# Minibinder variants against a GatB/YqeY domain-containing protein

The target is a GatB/YqeY domain-containing protein from Alphaproteobacteria.

Target sequence: MPEHHPEPDHAGQMKARMRLDLKEAMKGKRAEEITVLRVLLAAIDNAEAPDIGSAPLQVAGLSNEVERLALSPEKLRAILAAEIADREQAAAQFAPLGQGERAEALLREAEIVRRYCGG

Starting binder: MKELFKKNKEIAKKQGLVEEEADTYNFLAAFLKINGELLNFEYLKKTDQIYIVDEDDRRFLIQTTEDFEEVVKYYQSR

This is the structural model for those sequences.
């Protein structure tokens, strides 16, 4: 029985863009962008993951391959917003501890995430 | 699962496979470069899950060191 996969691949398209930007960041040795893009790719990958108890489906040559969930544009925006919030919360915790450079780096990372929040 | 991720990341690092890595509030992550392909090897702190995702968005659940080794060997042998 064929699976119904009607959704546009919003997550795949965003990840493809992020992978291109990651290559440019690596070329420019922009460590902050590299870190953020890896985290964003991981966050989207995680949101596509089935629940922890799901058995792998045999779709390819590896026994542990699993299918990914489709993500709506709304879910992608929520993922990005959460990444921003996490960095801003961490920055607020480091600033009073005298770690202002670390706090500022986290805020710069949050701004990099905002670049993908379009619209 | 965090210790499993760190153990296998160190194994991959000793093999010269780790291109980049991060330790953030949300994730532990490493990009593995194998035969010209970048694999996203990640531990997701919120779900306590480990995955490898390739450039074609194929996703592999990692629950053991054997799972990790099988994926790495698969991409090394392609």
């Amino acid at each position: 029985m064929p699976e119904h996969h009607p959704e546009p691949d919003h997550a795949g398209q965003m990840k493809a863009r992020m992978r291109l930007d990651l290559k440019e960041a690596m070329k420019g040795k922009r460590a902050e962008e590299i870190t953020v893009l890896r985290v964003l790719l991981a966050a989207i990958d995680n949101a596509e993951a089935p629940d922890i108890g799901s058995a792998p489906l045999q779709v390819a040559g590896l026994s542990n391959e699993v299918e990914r969930l489709a993500l709506s544009p709304e879910k992608l925006r929520a993922i990005l917003a959460a990444e921003i919030a996490d960095r801003e919360q961490a920055a607020a915790q480091f600033a009073p501890l005298g770690q202002g450079e670390r706090a500022e780096a986290l805020l710069r990372e949050a701004e990099i995430v905002r670049r993908y929040c379009g619209g | 699962m965090k210790e499993l991720f760190k153990k296998n990341k160190e194994i991959a690092k000793k093999q010269g496979l780790v291109e980049e890595e991060a330790d953030t509030y949300n994730f532990l992550a490493a990009f593995l470069k194998i035969n010209g392909e970048l694999l996203n090897f990640e531990y997701l702190k919120k779900t306590d899950q480990i995955y490898i995702v390739d450039e074609d968005d194929r996703r592999f659940l990692i629950q053991t060191t054997e799972d990790f080794e099988e994926v790495v060997k698969y991409y090394q042998s392609r």

All structures and binding outcomes here are computed predictions, and none has been measured experimentally.

## Contacts near target R19, R38 and L62

Round 1. The starting binder is the first template, meaning the best design so far. Its loop residue E55 only grazes target R19. What does E55R do?

Prediction: The modelled interface deteriorates, and the template keeps E55. The variant cannot be placed reliably on the target, so its contacts are unknown. A plausible cause is repulsion between the new arginine and target R19.

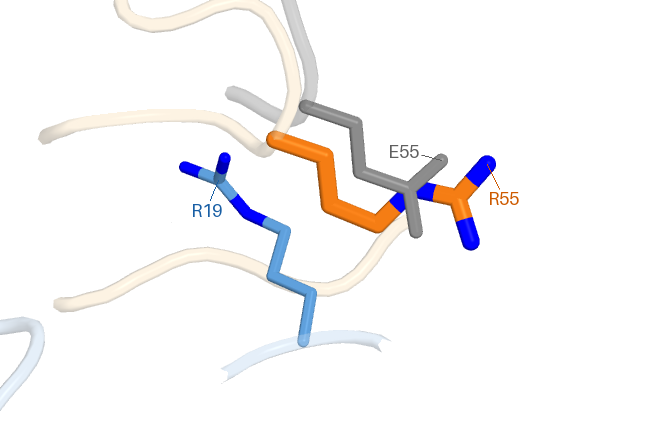
Binder change E55R beside target R19, with the old side chain in gray, the new one in orange and the target's residues in blue. Throughout, dashed lines are the polar contacts of just the one model drawn; a bond that most other predictions lack is treated as absent in the text.

Round 2. Binder F31, on strand 2, rests against target R38. How does F31M, which swaps the ring for a flexible chain, fare?

Prediction: Predicted affinity is about the same, so F31 stays. Methionine also lies against R38, although the hydrogen bond from binder N40 to target D45 is lost. An aromatic ring seems unnecessary for this contact.

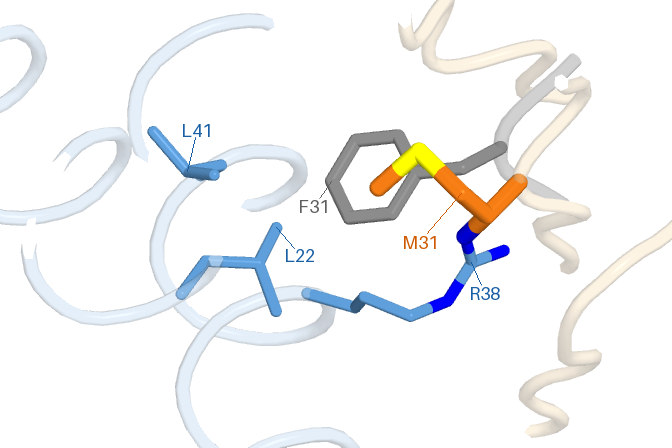
Binder change F31M with target L22, R38 and L41.

Round 3. Binder A29, also on strand 2, has no consistent contact with the target. What follows from A29P?

Prediction: The change is computed to be neutral and is not kept. Proline brushes target A42, while binder R59 loses its packing against target A49. Proline often disrupts strands because it lacks a backbone NH, but this position appears to tolerate it.

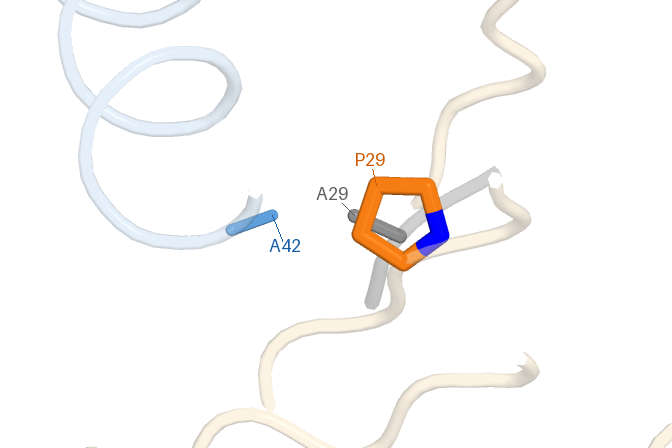
Binder change A29P with target A42.

Round 4. Binder E21, on strand 1, has no regular partner on the target. Does reversing its charge with E21R matter?

Prediction: The modelled interface is essentially unchanged, and E21 remains. Arginine finds no lasting partner either, which probably explains why the sign of the charge counts for little here.

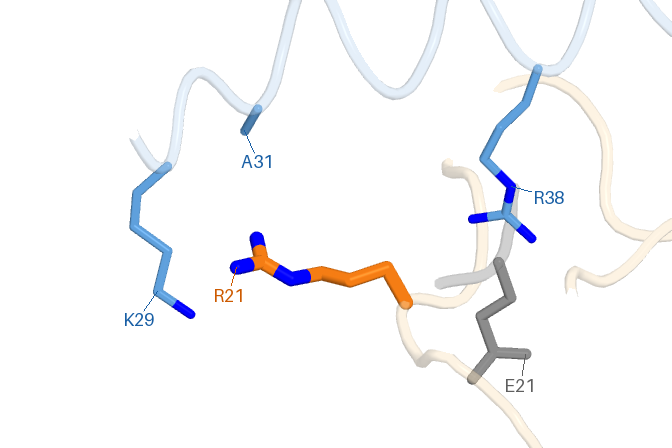
Binder change E21R with target K29, A31 and R38.

Round 5. Binder Y74, on helix 2, leans on target L62. What happens with the smaller side chain of Y74L?

Prediction: Predicted binding holds roughly level, and the template retains Y74. Leucine still meets L62, suggesting that either side chain offers enough nonpolar surface. Elsewhere, binder E20 loses its packing and salt bridge with target R38, at no evident cost.

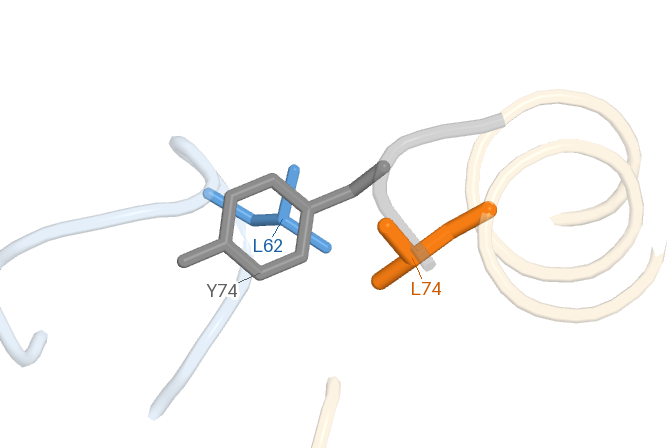
Binder change Y74L with target L62.

Round 6. Binder F31 presents a nonpolar ring to target R38. What is the effect of a polar replacement, F31Q?

Prediction: Predicted affinity hardly moves, so F31 again stays. Glutamine both lies against R38 and hydrogen-bonds to it, but binder N40 loses its bond to target D45, and binder R59 leaves target A49 and nears the like-charged target K15. Gains and losses may cancel.

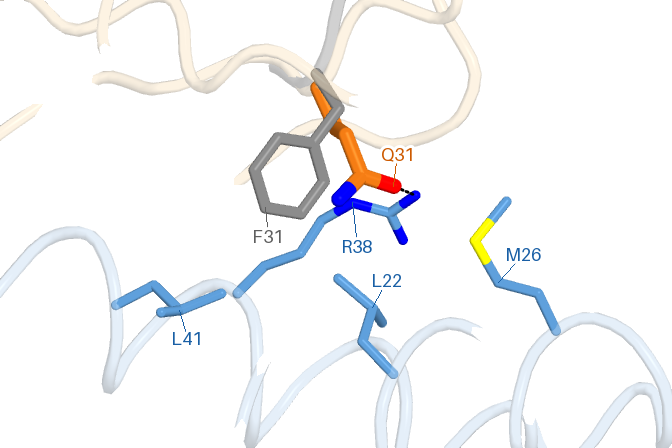
Binder change F31Q with target L22, M26, R38 and L41.

## The binder's sheet along target R38 to I52

Round 7. Binder Q49, on strand 4, sits against target I52. How does the short, branched side chain of Q49V compare?

Prediction: It is computed to be neither favorable nor unfavorable, and the template is unchanged. Valine makes no persistent target contact, and binder E20 loses its hold on target R38. Valine generally suits strands, but it seems too short to reach I52.

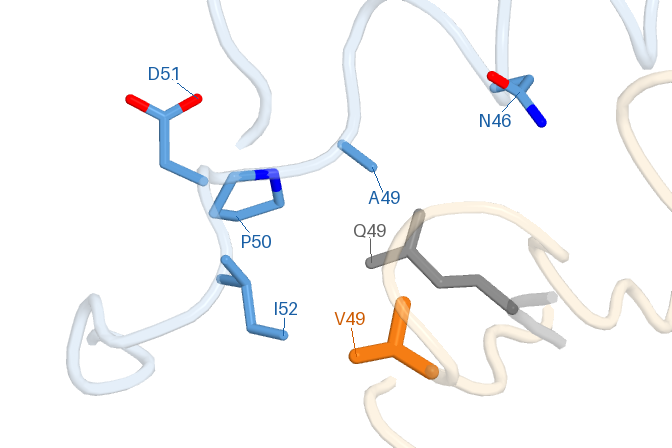
Binder change Q49V with target N46, A49, P50, D51 and I52.

Round 8. Binder A22, on strand 1, does not consistently touch the target. What comes of adding a negative charge with A22D?

Prediction: The modelled interface is about as good as before, and A22 is retained. Aspartate packs against target R38 and forms a salt bridge with it, while binder F27 slips off target A43. Since binder E20 already pairs with R38, another acid may add little.

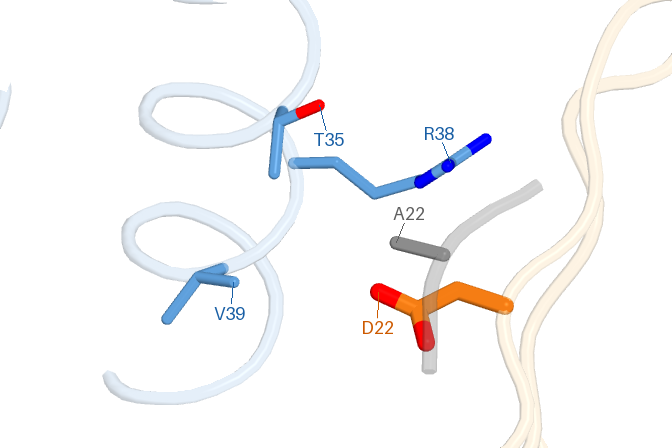
Binder change A22D with target T35, R38 and V39.

Round 9. Binder E42, on strand 3, lies close to target D45, which is also negative. What does the charge reversal E42R bring?

Prediction: It is predicted to weaken binding and is dropped. No dependable bound arrangement emerges, so contacts cannot explain the result. Charge alone would favor arginine beside D45, but its length, or the cost of shielding its charge from water, may outweigh that attraction.

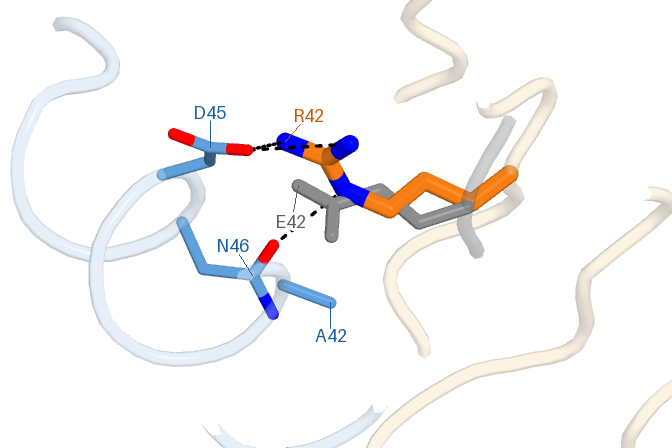
Binder change E42R with target A42, D45 and N46.

Round 10. Binder E19, on strand 1, makes only glancing contact with target M26. How does the nonpolar E19L perform?

Prediction: Predicted affinity is similar, and the template keeps E19. Leucine settles against target R38. Binder E20 and F31 already cover part of that arginine, so further packing there may have little to offer.

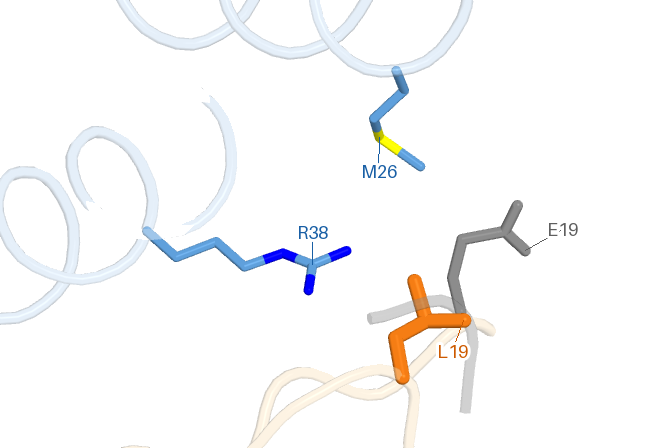
Binder change E19L with target M26 and R38.

Round 11. Binder F27, on strand 2, covers A42 and A43 on a target helix. What is the result of F27M?

Prediction: The change is computed to be unfavorable, so F27 stays. The variant's position on the target is uncertain. Neighboring alanines leave a flat, nonpolar patch on a helix, and a broad, rigid ring probably covers it better than a flexible methionine.

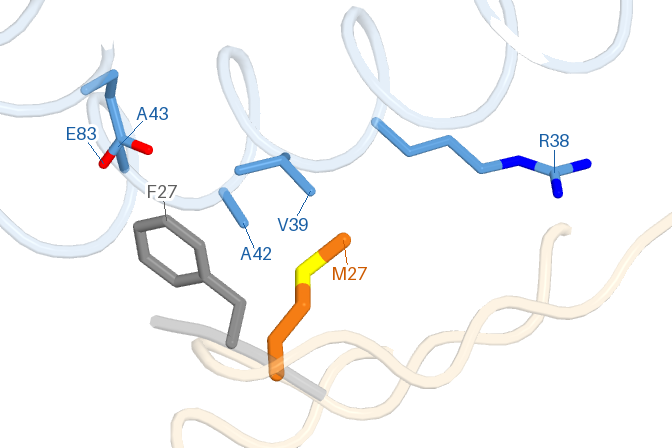
Binder change F27M with target R38, V39, A42, A43 and E83.

## The target loop from A49 to R68

Round 12. Binder R59, on strand 5, hydrogen-bonds to the backbone of target D45, packs against target A49 and V66, and pairs backbone to backbone with V66. What does R59H do?

Prediction: Predicted binding is little altered, and R59 remains. Histidine hydrogen-bonds to target K15 and lies against target D45 and R68. Binder L61 gains contact with V66, while binder R58 loses its salt bridge to target E65. The backbone pairing survives and may matter more than the side chain.

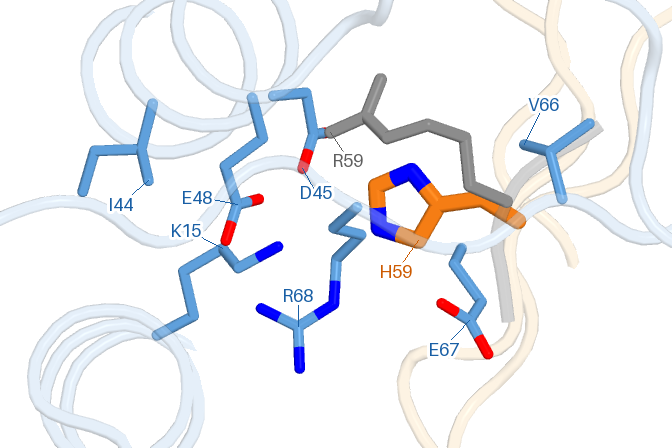
Binder change R59H with target K15, D45, E48, V66 and R68.

Round 13. Binder V71, on helix 2, lightly touches target L62 and N64. How does the larger side chain of V71Y fare?

Prediction: Predicted affinity is lower, and the template keeps V71. The variant has no trustworthy placement from which to read contacts. Tyrosine may be too bulky for the space, crowding either the target loop or the binder's own fold.

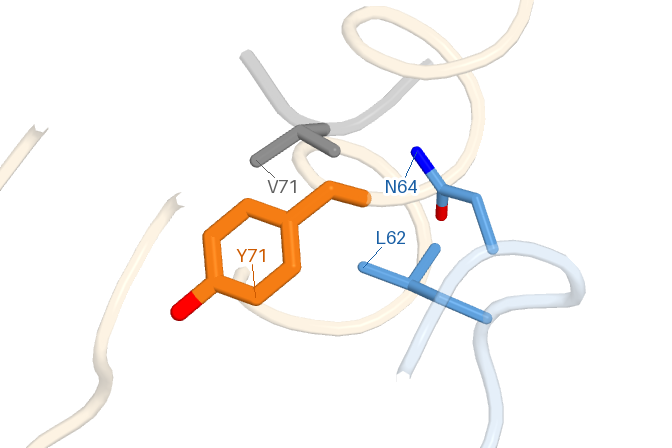
Binder change V71Y, with the variant laid onto the template's pose, beside target L62 and N64.

Round 14. Binder Q49 meets the nonpolar target I52 with a side chain that ends in a polar amide. What happens with Q49M?

Prediction: The modelled interface improves greatly, and this variant becomes the template. Methionine keeps the contact with I52. Binder Y51 gains a hydrogen bond to the backbone of target P50, binder R59 packs against P50, and binder E20 reaches target T35. Given the neutral result for valine, the position seems to reward length and nonpolar character together, perhaps letting the target loop settle closer.

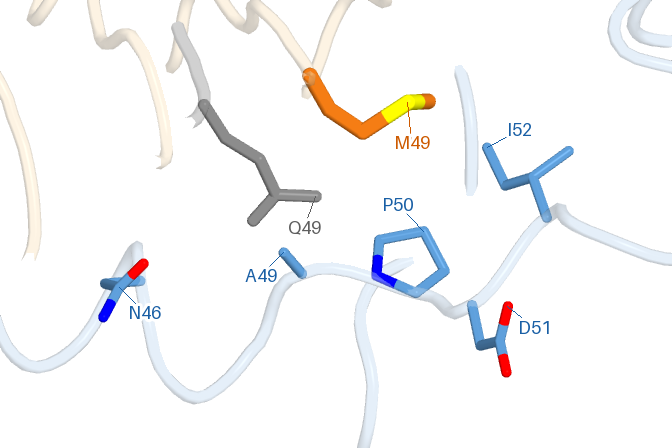
Binder change Q49M with target N46, A49, P50, D51 and I52.

## The target helices bearing D86, D45 and M26

Round 15. In the template, which now carries M49, loop residue Y25 has no sustained target contact. What follows from Y25K?

Prediction: The change is predicted to strengthen binding and is carried forward. Lysine forms a salt bridge with target D86, while binder E42 stops packing against target D45. The gain likely comes from giving a previously idle position an oppositely charged partner.

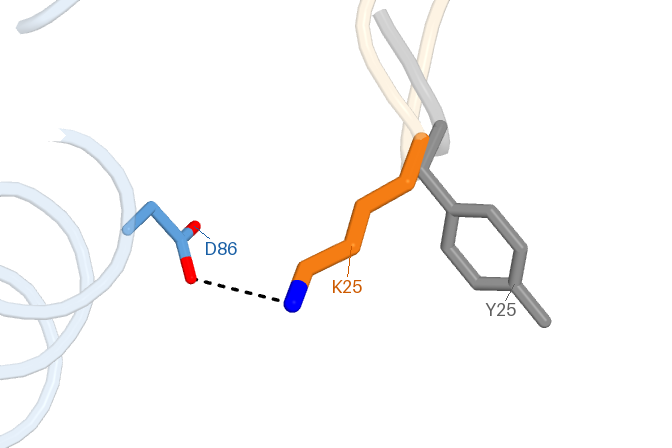
Binder change Y25K with target D86.

Round 16. With M49 and K25 in place, binder E42 rests on target A42 and remains near the negative target D45. What does E42L do?

Prediction: Predicted affinity is higher, and L42 joins the template. Leucine packs against D45, binder R59 gains contact with target E48, and binder L44 loses contact with target N46. Leucine probably removes the repulsion while still filling the space. Since arginine fares worse than glutamate, a compact, uncharged side chain seems to suit this site better than either charged one.

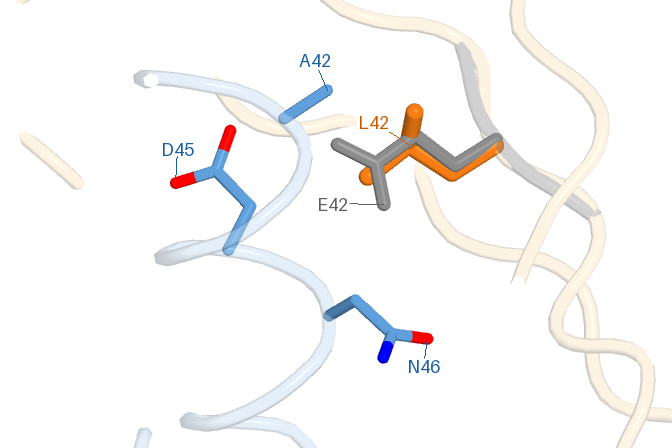
Binder change E42L with target A42, D45 and N46.

Round 17. Binder L38, on strand 3, nestles against target L22, K23 and M26. What is the effect of the polar L38N?

Prediction: The change is computed to be about neutral, and L38 stays. Asparagine only skims M26, while binder L44 regains contact with target N46. The contacts do not clearly explain why losing this packing costs so little.

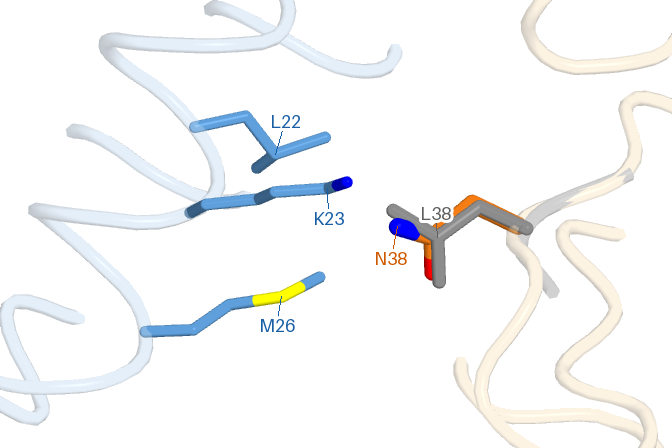
Binder change L38N with target L22, K23 and M26.

## The whole interface

The best design overall carries Q49M, Y25K and E42L. Its predicted binding is far stronger than that of the starting binder, and its interface is modelled with confidence.

Final binder: MKELFKKNKEIAKKQGLVEEEADTKNFLAAFLKINGELLNFLYLKKTDMIYIVDEDDRRFLIQTTEDFEEVVKYYQSR

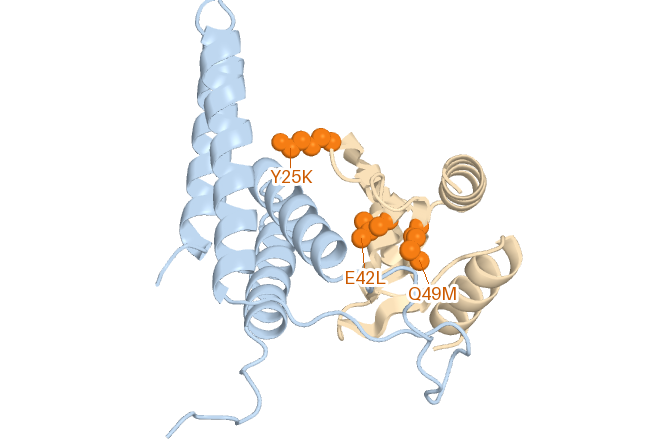
The final complex, with the target in pale blue, the binder in pale orange and the side chains changed by Y25K, E42L and Q49M as orange spheres.

The predictions favor a binder sheet that lays well-fitted nonpolar side chains along the target from A42 to I52. Binder position 49 has the largest favorable effect, with a long, nonpolar methionine against target I52. Position 42 does best with leucine against target D45, and position 27 with an aromatic ring over target A42 and A43. In the binder's loops, the predictions favor complementary charges: lysine at 25 for target D86, and glutamate at 55 near target R19 and K23.

In the final model, binder R59 and L61 also pair their backbones with target V66 and N64, binder Y51 and F60 pack along the same loop, and binder D57 forms salt bridges with target K15, R19 and R68. These contacts look worth preserving, though no round isolates their value. Extra contacts to target R38 bring no predicted gain, and binder positions 31, 38 and 74 tolerate the replacements tried.

The predictions argue against arginine at binder position 42 or 55, methionine in place of the ring at 27, and a bulky tyrosine at 71.